# Reading a nanobody interface on a Vibrio DUF6795 protein

The starting design was a 126-residue nanobody lying across a surface made mostly of strands on its target, a DUF6795 domain-containing protein from Vibrio.

Target: MNKEDFYEYTPHISGKIFNHKNPIANQEIVFGINSEKVNKEIICKTDNNGSFSFNSIFVERDKETEVIFSEKRVSLYIITEYEGKRAILWNSTLSGFEVTDFERNNLGSLRCDLDSPITSFSFRNENANSAPIYVYSQCSLFGYFESEAIGE

Starting nanobody: QVQLQESGGGLVAAGGSLRLSCAASGNIKFIGTLGWYRQAPGKERELVASISLFHITKYADSVKGRFTISRDNAKNTVYLAMASLKPEDTAVYYCAARRIRTVSDFFDPPDEFDYWGQGTQVTVSS

Modelled complex:
Amino acid sequence: MNKEDFYEYTPHISGKIFNHKNPIANQEIVFGINSEKVNKEIICKTDNNGSFSFNSIFVERDKETEVIFSEKRVSLYIITEYEGKRAILWNSTLSGFEVTDFERNNLGSLRCDLDSPITSFSFRNENANSAPIYVYSQCSLFGYFESEAIGE
Amino acid sequence: QVQLQESGGGLVAAGGSLRLSCAASGNIKFIGTLGWYRQAPGKERELVASISLFHITKYADSVKGRFTISRDNAKNTVYLAMASLKPEDTAVYYCAARRIRTVSDFFDPPDEFDYWGQGTQVTVSS
């Protein structure tokens, strides 16, 4: 597969889910992506250690309809439902053509306690003049400059 | 503080089309469901359409099939594409936003909204 013919829309994703520090095995995890070209959900189940993973998603470039400087926009969510309660492991909307370091680093090592409150994490945009990127998650993230738990 | 700014209203002939936009600014990191309400003279404000953060939509029966709500989460902007407009669609259209308080606020469009725009007039001539 030629890199020049494809965009990496999402990085490799892996993590572990807990309830009160106990790993949650055999739990269905839903990974969803919404973009101009791709709208789909992929499902996996956690293993005996509560671990899950999803492969990177690549999307073929359509050079006839793309302007070199136009942004791609990718809504990405990772969710589950445990004991009748929905949980959010990751929710973000990103633009730009490359997976950022904060995305790759956090999505490759999610650690999520499903009893944690959902928190808004603010990451700096690679473009210094752009607004922060907000990620909503019940997981422990790093590399943000500001976080705030969404009250209940 | 959240500010909602509508645009795109105006005068249009019956059968025509119009696209409203609403941009959210300020402390936007807690904004969940976005929606459109309208109020015609002498009538109560009514929900037209709403869209959750995860793109789950709700429409008033009177606009189904003619209006489409959409959102651009990267820009915190909601749109209302209105087609096959009728004189009965004449109203002030208001943008509304719901603050995220729980996980369910990401998925389910709520019945109540926390923030409101100033409104934009849509007039459909016969």

All structures and binding effects here were computed, not measured. Numbering is sequential along each chain and follows no antibody scheme.

In CDR1, K29 paired with target E146 and E148, while F30 lay against E148 and I150. F54 of CDR2 covered target Y77, I79, I88 and N91. From CDR3, V103, F106 and F107 converged on target I88. Binder D108 and framework D72 formed salt bridges to target R86 and R73, respectively.

## 1. V103->I

V103 in CDR3 rested against target R86 and I88. The call for this mutation was that predicted binding went up. Isoleucine kept both contacts and reached target A87 and I118, while binder F106 picked up target I150. The extra carbon probably filled spare hydrophobic space. This candidate became the parent sequence.

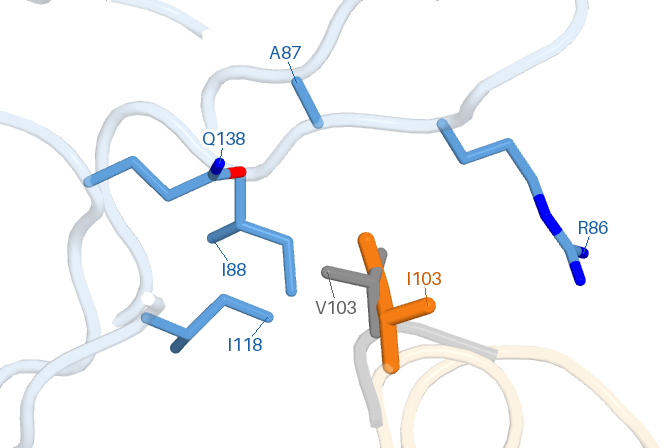
V103->I near target R86, A87, I88 and I118, with the old side chain gray, the new one orange and target residues blue. The close-ups each come from a single predicted structure, whose polar contacts are dashed; the text counts only contacts that most of the models share.

## 2. R98->G and I103->V

In CDR3, R98 had no lasting target contact, while I103 touched target R86, A87, I88 and I118. The pair was predicted to reduce binding. Valine gave up A87, and binder H55 lost target N34. Shortening residue 103 plausibly contributed, though glycine may also have loosened the loop.

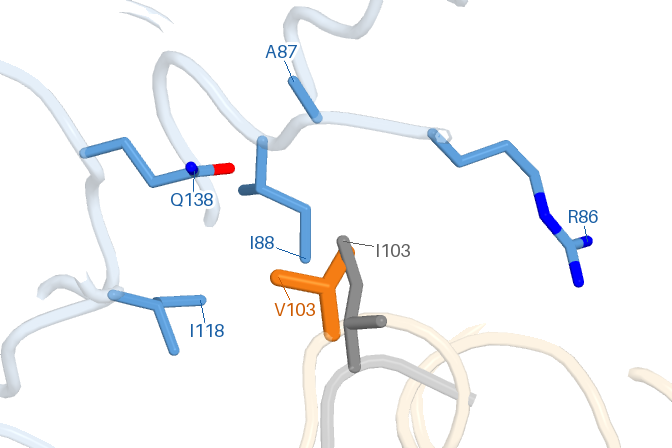
I103->V beside target R86, A87, I88 and I118.

## 3. I28->L and F106->W

I28 in CDR1 had no regular partner, and F106 in CDR3 met target I88, I118, Y136 and I150. The computed verdict was improved binding.

L28 reached target Y134. W106 retained the old ring's contacts and added target N91, with a hydrogen bond that a phenylalanine side chain cannot donate. Elsewhere, binder I100 gained target Y136, while the F54 contact with target I88 and the D108 salt bridge dropped out. Either mutation could explain the gain, and both were carried forward.

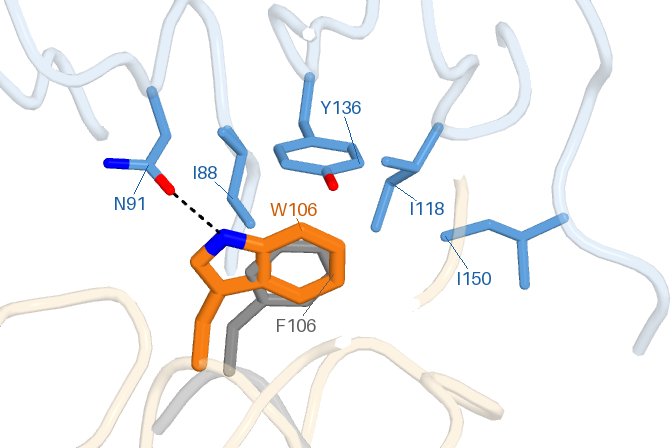
F106->W among target I88, N91, I118, Y136 and I150.

## 4. K29->M and R101->G

Besides its salt bridges, binder K29 leaned on target Y134 and E148 and made backbone hydrogen bonds with S120 and Y136. R101 in CDR3 only grazed target I150 and G151. With these mutations, the target was expected to find the nanobody a far looser partner. No reliable placement emerged, so contacts could not explain the loss or assign it to either mutation.

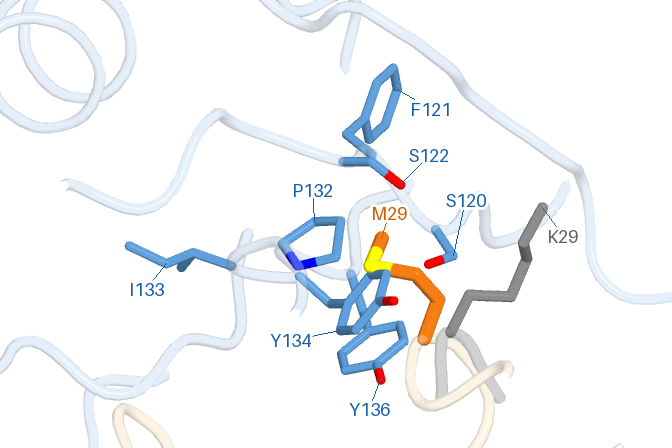
K29->M overlaid on the earlier design's pose, near target S120, Y134 and Y136.

## 5. K29->T, H55->G and E112->D

Binder K29 still paired with target E146 and E148, H55 in CDR2 touched target S75, and E112 in CDR3 had no consistent contact. Here predicted binding rose, and all three mutations entered the parent sequence.

T29 kept target Y134 and the backbone bond to Y136, so the salt bridges appeared dispensable in this setting. G55 just brushed target N34 and S75, and D112 remained unengaged. Binder F30 and L53 gained target Y136, and L53 made a backbone hydrogen bond with target N91, while binder I100 lost Y136 and I150. Smaller side chains may have let CDR1 and CDR2 settle closer, but no mutation was tested alone.

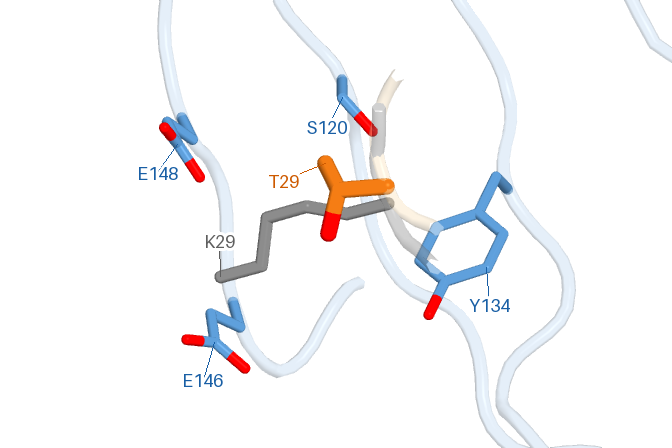
K29->T with target S120, Y134, E146 and E148.

## 6. F54->N and W106->I

Binder F54 covered target Y77, I79 and N91, with a backbone bond to N34. Binder W106 spanned target I88, I118, Y136 and I150 and bonded to N91. The prediction was sharply reduced binding.

N54 found hydrogen bonds to target S75 and N91, I106 held only Y136, and contacts shifted elsewhere. The new polar bonds probably could not repay the loss of two aromatic surfaces.

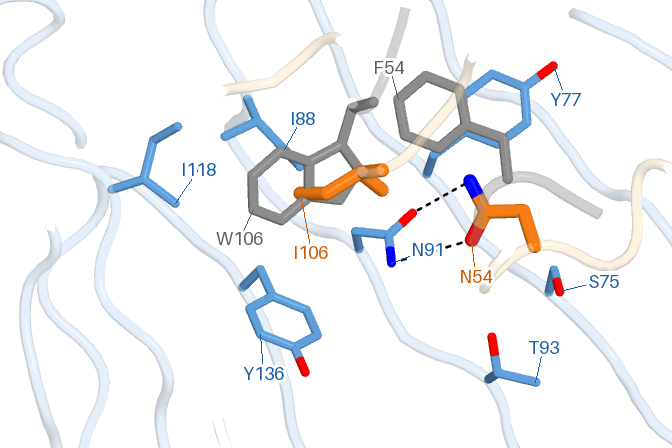
F54->N and W106->I around target S75, Y77, I88, N91 and Y136.

## 7. F30->Y, I100->L and F107->M

F30 in CDR1 nestled among target S120, Y136, E148, A149 and I150. In CDR3, I100 skimmed target I150, and F107 lay over I79, R86 and I88. The modelled verdict was much worse binding. The candidate could not be placed with confidence. Disturbing either phenylalanine was a plausible cause, but their effects could not be separated.

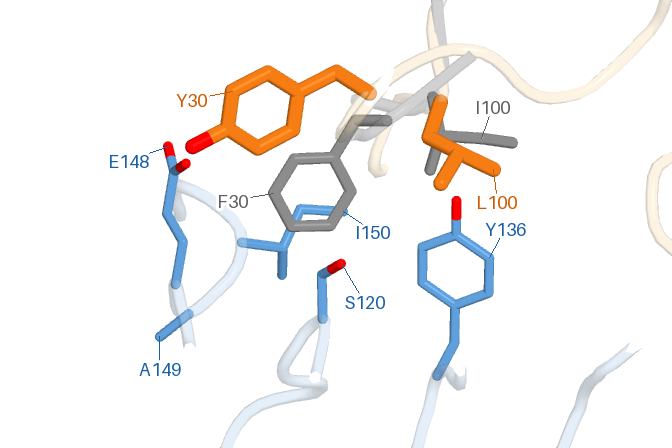
F30->Y and I100->L superimposed on the earlier design's pose, near target Y136, E148 and I150.

## 8. F107->Q

This candidate changed only the CDR3 ring covering target I79, R86 and I88. It was predicted to be a much weaker partner, and it yielded no trustworthy pose. A flexible, polar amide was presumably a poor match for two isoleucines and the aliphatic stem of an arginine.

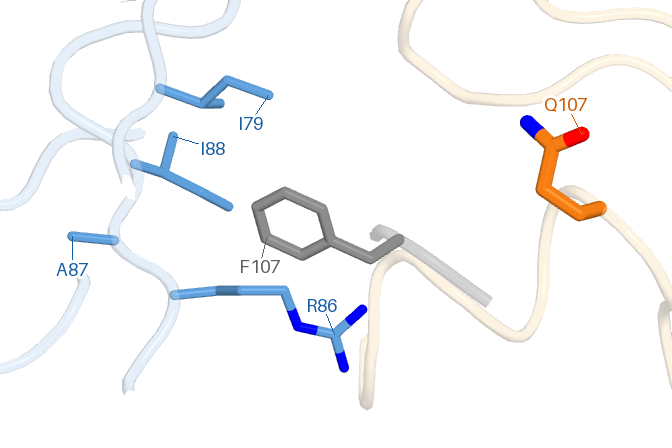
F107->Q laid onto the earlier design's pose, beside target I79, R86 and I88.

## 9. G55->Q

G55 in CDR2 sat at the fringe of target N34 and S75. Computed binding went steeply down. Glutamine found no stable partner, binder L53 lost its backbone bond to target N91, and binder W106 lost target I150. Glycine's small size or backbone freedom may have helped seat the loop.

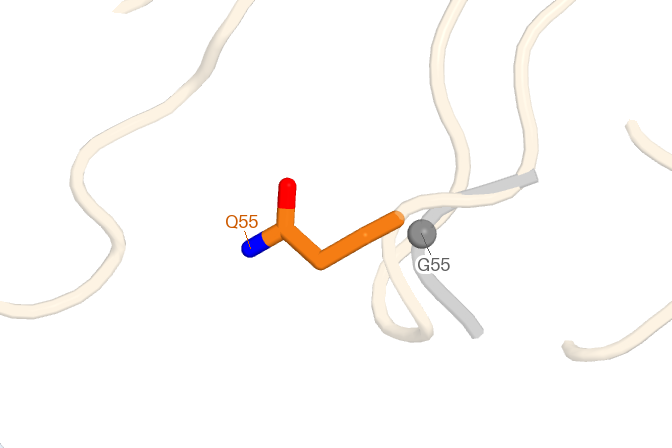
G55->Q with the old binder laid onto the new pose and no target residue near enough to draw.

## 10. F107->I

Binder F107, over target I79, R86 and I88, was exchanged for a branched aliphatic residue. The mutation was predicted to reduce binding greatly. I107 retained only R86. Hydrophobicity alone seemed insufficient, and reaching both target isoleucines probably depended on the ring's length and shape.

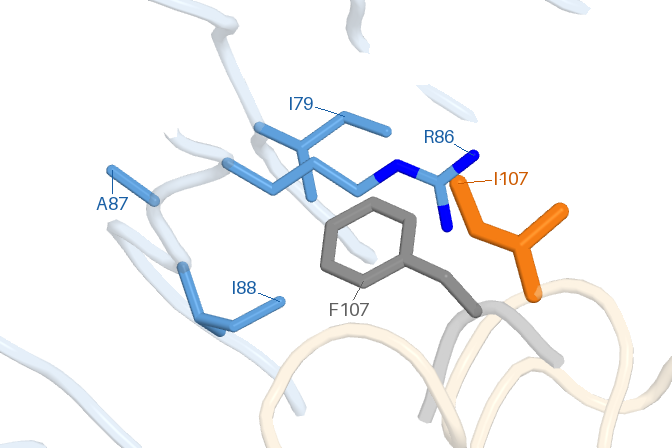
F107->I against target I79, R86 and I88.

## 11. T29->W and F30->R

In CDR1, T29 engaged target Y134 and Y136, while F30 occupied the patch around Y136 and I150. The verdict was that expected binding worsened considerably.

W29 touched target S120, Y134 and E148 but lacked the backbone bond to Y136. R30 formed a salt bridge with target E148 and otherwise kept only I150. The charge pair apparently did not offset what the two mutations removed.

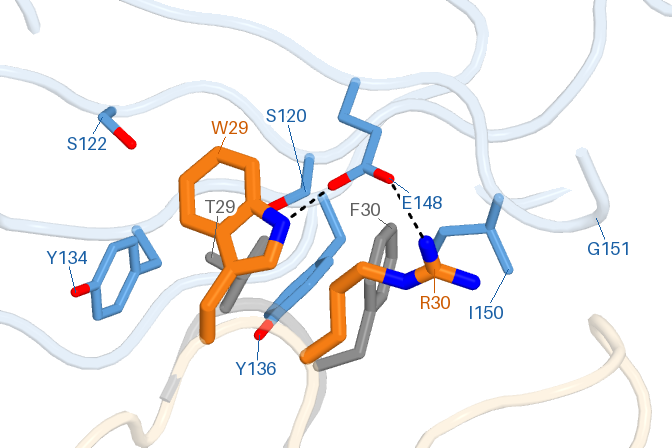
T29->W and F30->R near target S120, Y134, Y136, E148 and I150.

## 12. L28->M, F54->P and D108->S

Binder L28 touched target Y134, F54 covered the target's Y77 and I79 patch, and D108 paired with target R86. The modelled result was a far looser partner with no dependable placement. Proline may have distorted CDR2 as well as removing a ring, but all three loops had changed, so the cause stayed open.

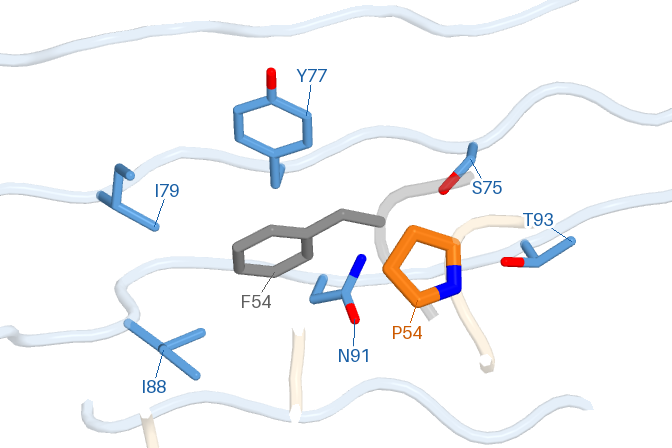
F54->P by target Y77, I79, I88 and N91.

## 13. F30->W, G55->N and F107->W

Binder F30 sat by target Y136 and I150, G55 near N34 and S75, and F107 over I79, R86 and I88. The call was for lower predicted binding.

W30 added target I118 and T119 but lost A149, W107 kept the same partners, and N55 made no lasting contact. The backbone bonds involving binder L53 and F54 disappeared. The resemblance to G55->Q suggested trouble at position 55, although the larger rings may have contributed.

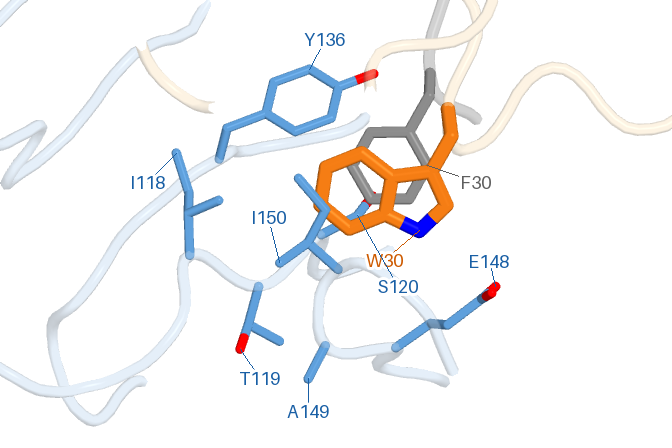
F30->W among target I118, T119, S120, Y136 and I150.

## 14. F30->V

Binder F30 contacted target S120, Y136, E148, A149 and I150. Valine was predicted to weaken binding severely. It scarcely reached E148, and binder L53, I103 and W106 also lost contacts, despite gains at I100. The ring probably both filled its own site and positioned the other loops.

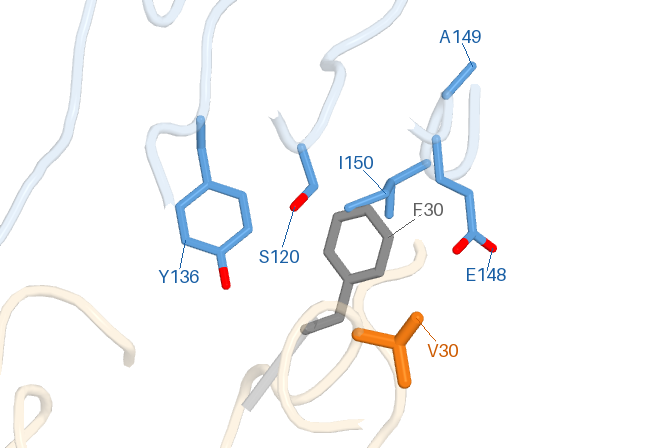
F30->V with target S120, Y136, E148, A149 and I150.

## 15. L53->Q, I103->V and S104->A

L53 in CDR2 touched target Y136 and made the backbone bond with N91. In CDR3, I103 met target R86, A87, I88 and I118, while S104 brushed R86. The computed verdict was far poorer binding.

Q53 kept Y136 without the N91 bond, V103 lost A87 and I88, and A104 had no steady partner. Valine again covered less surface than isoleucine, but the CDR2 change could have mattered as much.

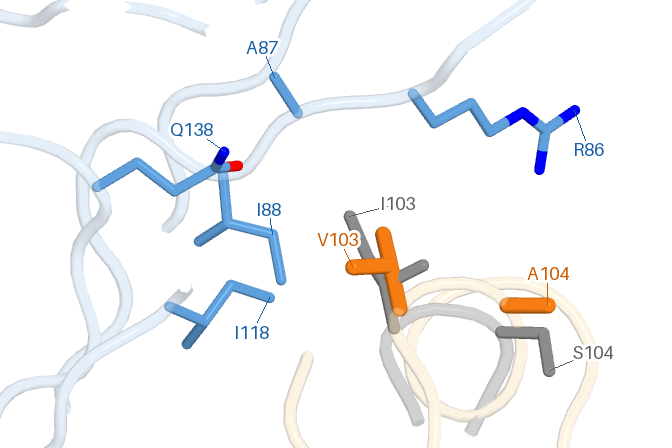
I103->V and S104->A beside target R86, A87, I88 and I118.

## The best design and what the target wants

Candidate 5 was the best overall, with predicted binding far better than the start and a confidently modelled interface. It carried I28->L, K29->T, H55->G, V103->I, F106->W and E112->D.

Final nanobody: QVQLQESGGGLVAAGGSLRLSCAASGNLTFIGTLGWYRQAPGKERELVASISLFGITKYADSVKGRFTISRDNAKNTVYLAMASLKPEDTAVYYCAARRIRTISDWFDPPDDFDYWGQGTQVTVSS

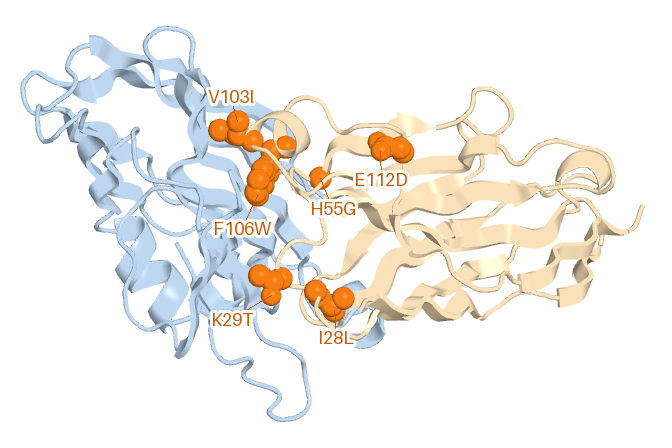
The final complex, with the target pale blue, the binder pale orange and side chains that differ from the start as orange spheres.

The predictions favored aromatic coverage of the target's strands. The clearest cases were binder F30, against target Y136 and I150, and binder F107, against I79, R86 and I88. Isoleucine at 103 extended that coverage to target A87 and I118. Combined mutations gave less direct support for F54 over target Y77 and I79, W106 bonding to target N91, and leucines at 28 and 53.

Around this core, the models preferred glycine at 55 and accepted a compact threonine at 29, with backbone hydrogen bonds to target N91 and Y136 intact. They disfavored replacing the rings with smaller or polar side chains, or placing an amide side chain at 55. Candidates that gained a salt bridge or hydrogen bonds while giving up aromatic packing were predicted to bind far less well.